Side-chain replacements in a minibinder against Hpt

The target was Hpt from Saccharophagus degradans, possibly a single domain of the protein: MSENQLDPEMIVSLKDILGDNFNSLIGQFEEDGQRRVDALGPAVRERDYDTINKQAHGLKGSARNLGANLLAEHCDVLEVAGKAQQDANLEQTLAAIQQAFAAAVAELESHRT

The starting design was a 75-residue minibinder: MKLSEEERKSLKKWLKIAKQMAKNLEEAIEELEEVEESDEEKIADVIRRISIALLILENISQLVKKMYLDNLINQ

Folding the sequences together gives this model.
């Protein structure tokens, strides 16, 4: 299993493609992603499955756009659990999301100009 | 049109990303067709994903157009 939170080829390609727009895209991901991670905490604690499903879904999509594949995998697990209203491993999956998101943000910040 | 080695490498990278964005766009459109009209948050999320894919494709389009124009001028 890869330890990289980001697909390095994809990030380098996105920087080349987007030029000045790259920093804006990263900023949007970081702000939106942090908001969703913050919303997932209470939602998991309260077993608010609709919120779990919606926030995990959105974060999964954002992660895939930037090649954050491990984050997207964890988001998919939580999204599926929320859709099915399954009370299984929600806290463990959220912790994995929090760690993967923080690592992705740290790596993305290293690519900012 | 004769492309330099560097131009060919760049084009390959851009088109690989364009293919991924086209896939993302198709998936988002299919999802939008199935989402309930009253689910405003999910609709907004899908539209945002579409918008990001289109932004990336627009930038690739500008890069390809510039490459074409540069090769017409220099040939």
């Amino acid at each position: 299993m890869s330890e990289n939170q980001l697909d390095p080829e994809m990030i380098v390609s996105l920087k080349d493609i987007l030029g000045d727009n790259f920093n804006s895209l990263i900023g949007q991901f970081e702000e939106d992603g942090q908001r969703r991670v913050d919303a997932l905490g209470p939602a998991v604690r309260e077993r608010d499955y609709d919120t779990i499903n919606k926030q995990a879904h959105g974060l999964k999509g954002s992660a895939r756009n930037l090649g954050a594949n491990l984050l997207a995998e964890h988001c998919d697990v939580l999204e599926v659990a929320g859709k099915a209203q399954q009370d299984a491993n929600l806290e463990q999956t959220l912790a994995a999301i929090q760690q993967a998101f923080a690592a992705a943000v740290a790596e993305l910040e290293s690519h900012r100009t | 049109m004769k492309l330099s080695e560097e131009e060919r490498k760049s084009l390959k990278k851009w088109l690989k990303i364009a293919k991924q964005m086209a896939k993302n766009l198709e998936e988002a459109i299919e999802e939008l067709e199935e989402v309930e009209e009253s689910d405003e948050e999910k609709i907004a999320d899908v539209i945002r994903r579409i918008s990001i894919a289109l932004l990336i494709l627009e930038n690739i389009s500008q890069l390809v157009k510039k490459m074409y124009l540069d090769n017409l001028i220099n040939q």

All structures and binding effects were evaluated by computer modelling, and none was measured.

The binder lay with two helices against a largely helical surface. At one end, its W14, I17, N59, I60 and L63 gathered around target I17, with I56 on target L14. In the middle, binder N24 and I52 met target N65. The far end was charged, with salt bridges from binder D39, D45 and R48 to target K54, R36 and D32, respectively. Each trial was compared with the parent sequence, the best design up to that point.

Trial 1 made W14Y, I17V and E27W in the first helix. Binder W14 had hydrogen-bonded to target D16 and rested on target I17, binder I17 had touched target S13 and I17, and E27 had no lasting contact. Predicted affinity rose, and the variant became the parent sequence. Y14 kept the hydrogen bond, V17 lay against target M10 and I17, and W27 covered target R64, which also formed a salt bridge with binder E31. An aromatic ring suits arginine's flat, charged end, though the gain could not be assigned to one replacement.

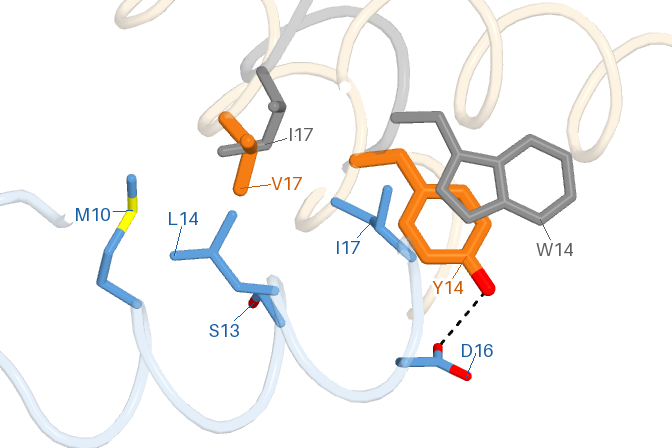
Binder I17V and W14Y near target M10, D16 and I17, with old side chains gray, new ones orange and target residues blue. Throughout, dashed lines are the polar contacts of just the one model drawn; only those that persist from model to model count as bonds in the text.

Trial 2 combined V17A with R48W. V17 had sat on target M10 and I17, and R48 near the like charge of target R36. The pair was predicted to weaken binding. W48 hydrogen-bonded to target Q28, but A17 hardly reached its nonpolar neighbours. Lost packing may have contributed, as may the loss of a positive charge near target D32.

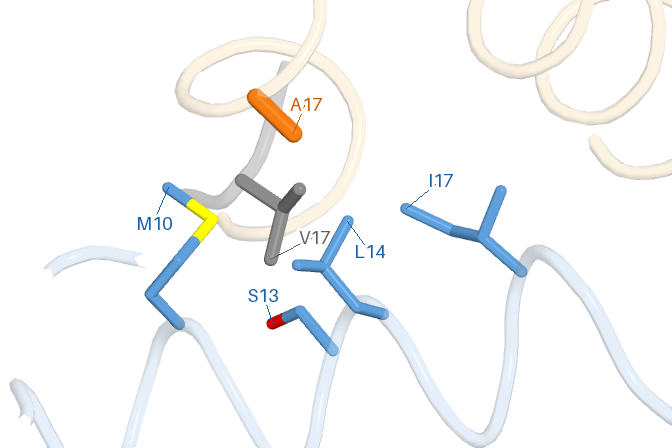
Binder V17A with target M10, S13, L14 and I17.

Trial 3 tested N59L alone, where the asparagine had leaned on target I17. Predicted affinity was essentially unchanged, and the parent sequence stayed. L59 reached both I17 and L18 of the target, while binder L55 lost hold of L18, so one contact may simply have displaced another.

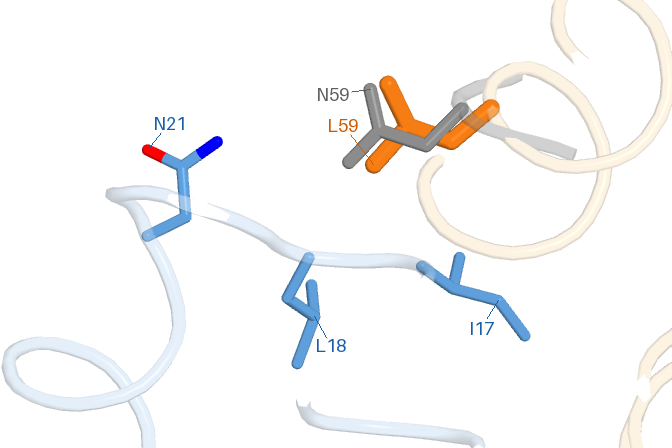
Binder N59L with target I17, L18 and N21.

In trial 4, R49T replaced an arginine that lay across target G61 and N65, close to target R64. This was predicted to strengthen binding and was carried forward. T49 only grazed G61 and N65. The benefit probably came from removing a bulky positive group beside another arginine, even at the cost of contact.

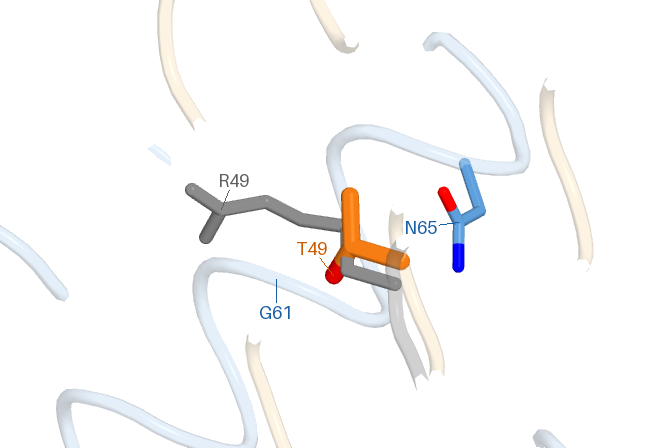
Binder R49T with target G61 and N65.

Trial 5 introduced L55M and L63E, at leucines that rested on target L18 and I17, respectively. Predicted affinity fell. M55 still touched L18, but E63 made no stable contact, and binder N59 lost a hydrogen bond to the backbone of target I17. A carboxylate is a poor partner for isoleucine, making L63E the likelier cause, though it was not tested alone.

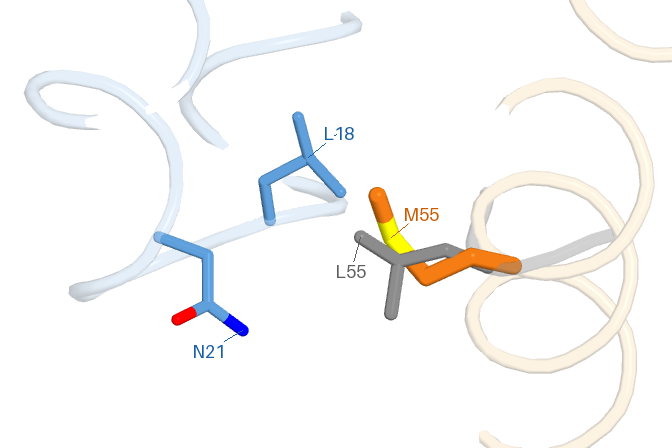
Binder L55M with target L18 and N21.

Trial 6 made Y14K, replacing a tyrosine that hydrogen-bonded to target D16 and lay against both D16 and I17. The prediction hardly moved, and tyrosine was retained. K14 touched only target I17, suggesting that the bond to D16 was dispensable and that lysine's carbon chain gave adequate cover.

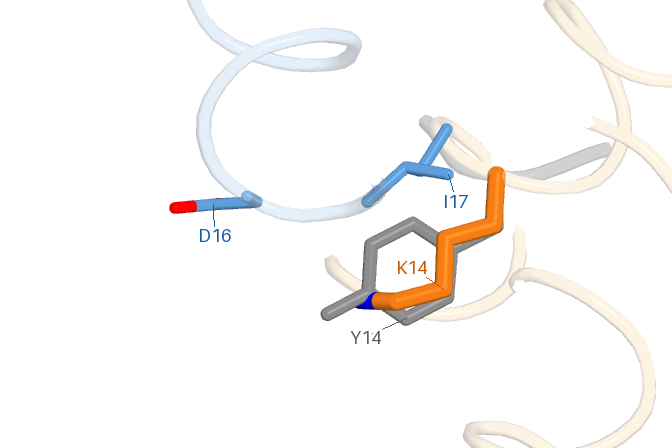
Binder Y14K with target D16 and I17.

Trial 7 paired K13S with K42T. K13 had just brushed target S13, whereas K42 hydrogen-bonded to target N53, lay on K54 and H57, and formed a salt bridge with E79. Predicted binding held level, and neither replacement was kept. The new serine hydrogen-bonded to target S13, while T42 scarcely reached the target. The lysine's contacts were either worth little or offset by gains elsewhere.

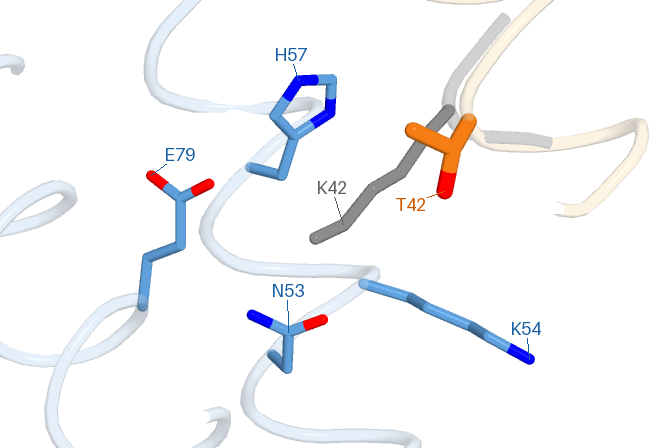
Binder K42T with target N53, K54, H57 and E79.

Trial 8 made Q20V and M21E. Both old residues had been at the fringe of target M10 and R64, with Q20 also near target N69 and M21 near N65. Predicted affinity rose, giving a new parent sequence. V20 settled on M10, and E21 lay against N65 and hydrogen-bonded to it, as did the backbone of binder T49. Valine suits a methionine neighbour and a carboxylate can accept a bond from an amide, so either replacement could have helped.

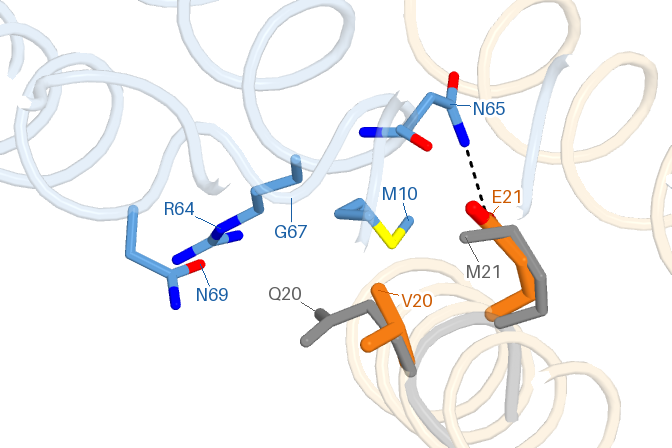
Binder M21E and Q20V with target M10, R64 and N65.

Trial 9 brought together E21P, N59D and I60M. E21 had been bonded to target N65, and the other two had rested on target I17. Binding was predicted to weaken sharply. D59 and M60 still touched I17, but P21 had no stable contact. Proline removed the bond to N65 and probably strained the helix, while aspartate put a charge beside a nonpolar patch; their shares were unresolved.

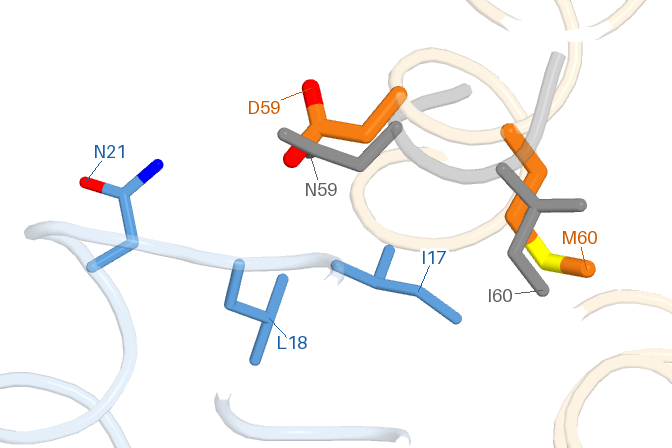
Binder N59D and I60M with target I17, L18 and N21.

Trial 10 tested E41M, A53Q and L63Q. E41 had touched target K54 and hydrogen-bonded to Q55, A53 had skimmed target N65, and L63 had covered target I17. The result was a fall in predicted affinity. M41 kept only the K54 contact, and Q63 largely withdrew from I17. Q53 bonded to N65 while binder E21 lost it, suggesting competition for the same amide. Any of these changes could have been costly.

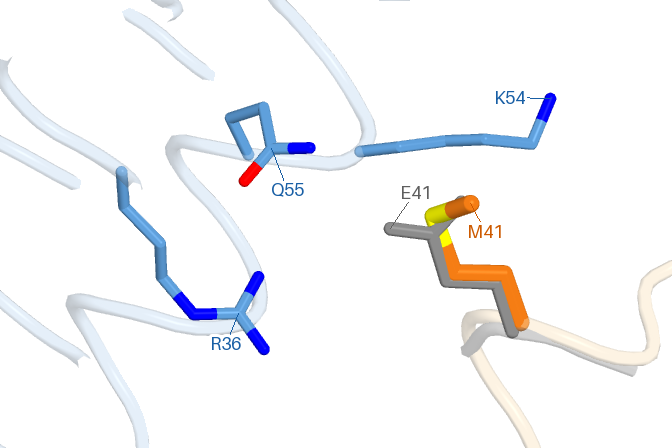
Binder E41M with target R36, K54 and Q55.

Trial 11 made K42I alone, at the lysine that touched target N53, K54, H57 and E79. There was no clear change in predicted affinity, and it was not adopted. I42 lay on K54 and H57 without the hydrogen bond or salt bridge. Exposed polar pairs compete with water, which may explain why these were expendable.

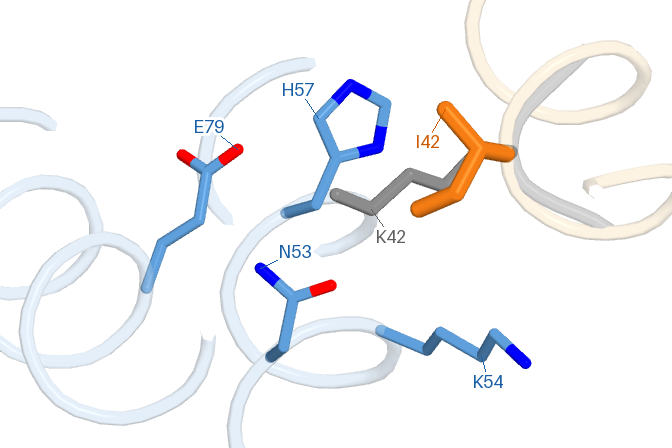
Binder K42I with target N53, K54, H57 and E79.

Trial 12 took K42I at that same lysine and added L55F, where leucine had touched target L18. Predicted binding stayed comparable, so the parent sequence remained. I42 sat as before, and F55 spanned target L18 and N21. The larger ring evidently fitted, but brought no apparent advantage.

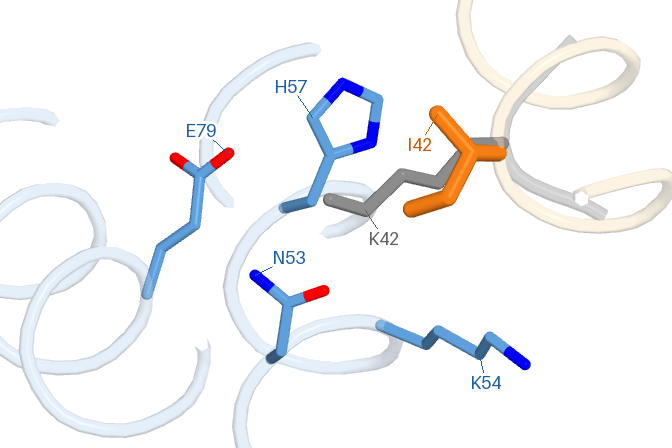
Binder K42I beside target K54 and H57, with N53 and E79 also drawn.

Trial 13 combined N24V, L55F and E58K. N24 had lain on target R64 and hydrogen-bonded to its backbone, L55 had rested on target L18, and E58 had no lasting contact. The set was predicted to strengthen binding, and all three were carried forward. V24 stayed against R64 without the bond, F55 covered target L18 and N21, and K58 remained free. Given trial 12, L55F alone seemed an unlikely explanation. Valine's nonpolar surface or the charge reversal at 58 may have helped, but the contacts did not settle it.

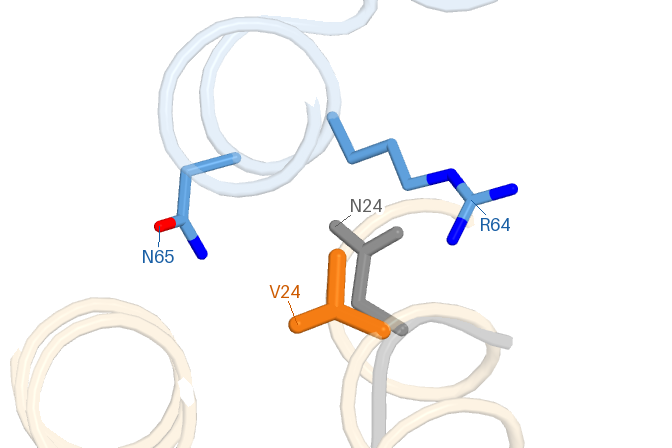
Binder N24V with target R64 and N65.

Trial 14 made E21K and V24E, where E21 had bonded to target N65 and V24 had rested on target R64. Predicted affinity fell steeply. K21 bonded to the backbone of N65, and E24 also bonded to N65 instead of covering R64. Binder E31 lost its salt bridge to target K60. The new hydrogen bonds apparently could not make up for the lost packing, and the lysine may also have been unwelcome near R64.

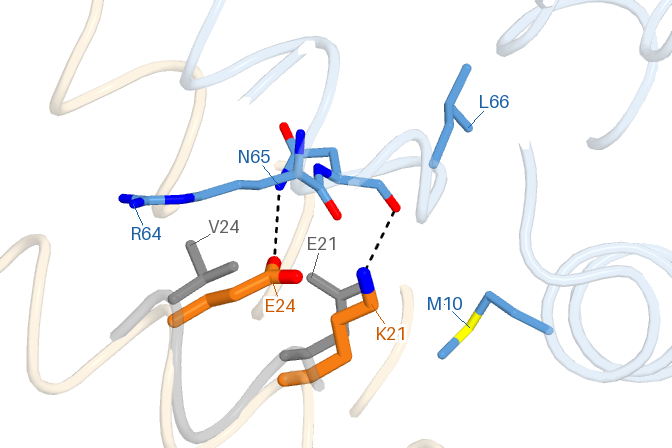
Binder E21K and V24E with target M10, R64 and N65.

Trial 15 introduced S10T, K42I and R48K. S10 had no persistent contact, K42 had its usual partners around target K54, and R48 formed a salt bridge with target D32 near R36. Predicted affinity was about the same, and none was kept. T10 stayed clear of the target, I42 lay on K54 and H57, and K48 preserved the salt bridge, suggesting that either positive residue could serve.

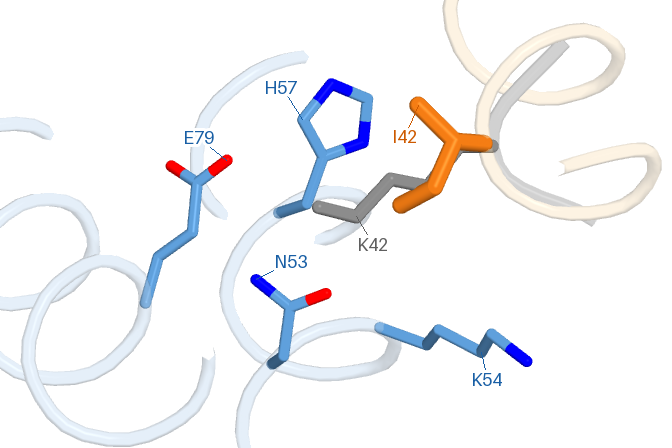
Binder K42I among target N53, K54, H57 and E79.

Trial 16 made K13G, K42I and I47L. K13 had grazed target S13 and D16, K42 had stretched from target N53 to E79, and I47 had no regular target partner. The prediction showed no real shift, leaving the parent sequence in place. G13 only brushed S13, I42 touched K54 and H57, and L47 stayed off the target. Positions 13 and 47 were probably too peripheral to matter much.

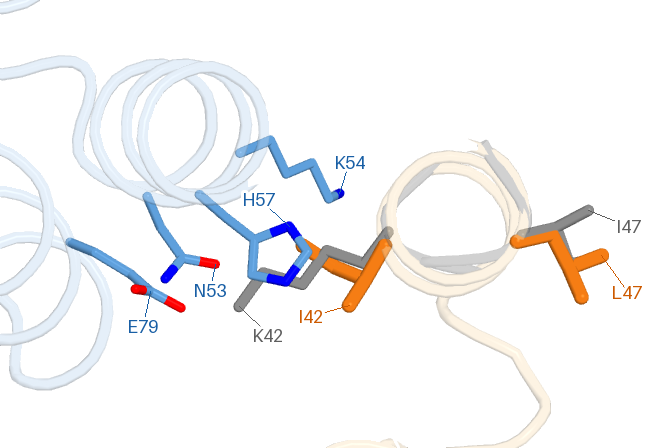
Binder K42I and I47L, shown with target N53, K54, H57 and E79.

Trial 17 paired K13G, at the edge of target S13 and D16, with R48K, at the salt bridge to target D32. Predicted binding was neither stronger nor weaker, and the pair was dropped. G13 made little contact and K48 still paired with D32, consistent with the charge at 48 mattering more than its shape.

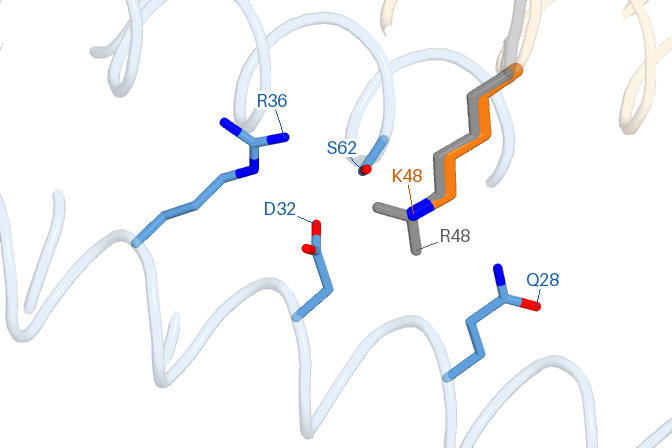
Binder R48K with target Q28, D32 and R36.

Trial 18 tested K42S, D45E and N59Q. K42 had touched target N53, K54, H57 and E79, D45 had paired with target R36 and lain on G58, and N59 had rested on target I17 and L18. Predicted affinity held steady, and nothing was carried forward. S42 and Q59 made only faint contact, while E45 kept both of aspartate's interactions, which probably explains why the longer acid was tolerated.

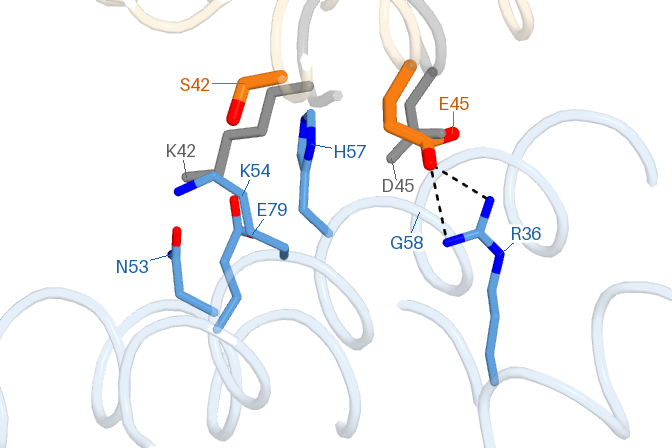
Binder D45E and K42S with target R36, K54, H57 and G58.

Trial 19 made E21A, D45E and A53Q. E21 had bonded to target N65, D45 had met target R36 and G58, and A53 had been just within reach of N65. These were predicted to weaken binding greatly. The binder shifted on the target: A21 nearly lost N65, Q53 bonded to it, and E45 kept R36 while bonding to target Q55. Binder V24 left target R64, and E31 lost target H57 and K60. Since D45E had been tolerated before, the changes around N65 were the likelier cause.

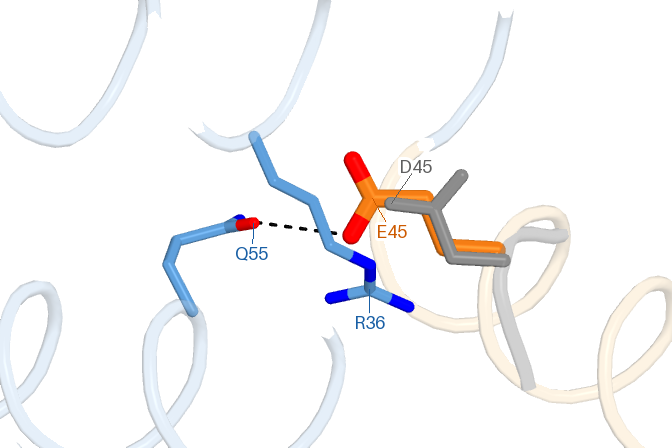
Binder D45E with target R36 and Q55, the old binder overlaid on the new pose.

The best design came from trial 13 and carried W14Y, I17V, Q20V, M21E, N24V, E27W, R49T, L55F and E58K. Its predicted affinity was far above that of the starting design, and its interface was modelled with confidence.

The final sequence was: MKLSEEERKSLKKYLKVAKVEAKVLEWAIEELEEVEESDEEKIADVIRTISIALFILKNISQLVKKMYLDNLINQ

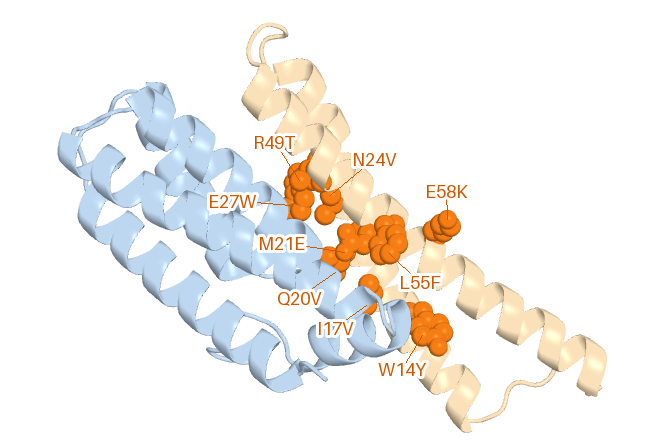
The final complex, with the target pale blue, the binder pale orange and side chains that differ from the start as orange spheres.

The predictions favored nonpolar cover for target M10, L14, I17, L18 and L25, supplied by binder V17, V20, I52, F55, I56, I60 and L63. Around target R64 and N65, they favored V24 and W27 against the arginine, E21 bonded to the asparagine, and a small, uncharged threonine at 49. At the charged end, the best design kept binder E31 against target H57 and K60, an acid at 45 for target R36, and a positive residue at 48 for target D32. Binder positions 13, 14 and 42 tolerated quite different side chains.

The predictions argued against arginine at binder position 49 and, less directly, against alanine at 17, glutamine at 53 and polar residues at 63. Every large drop included a replacement of E21, although always alongside other changes, so the cautious choice is to preserve that glutamate and its bond to target N65.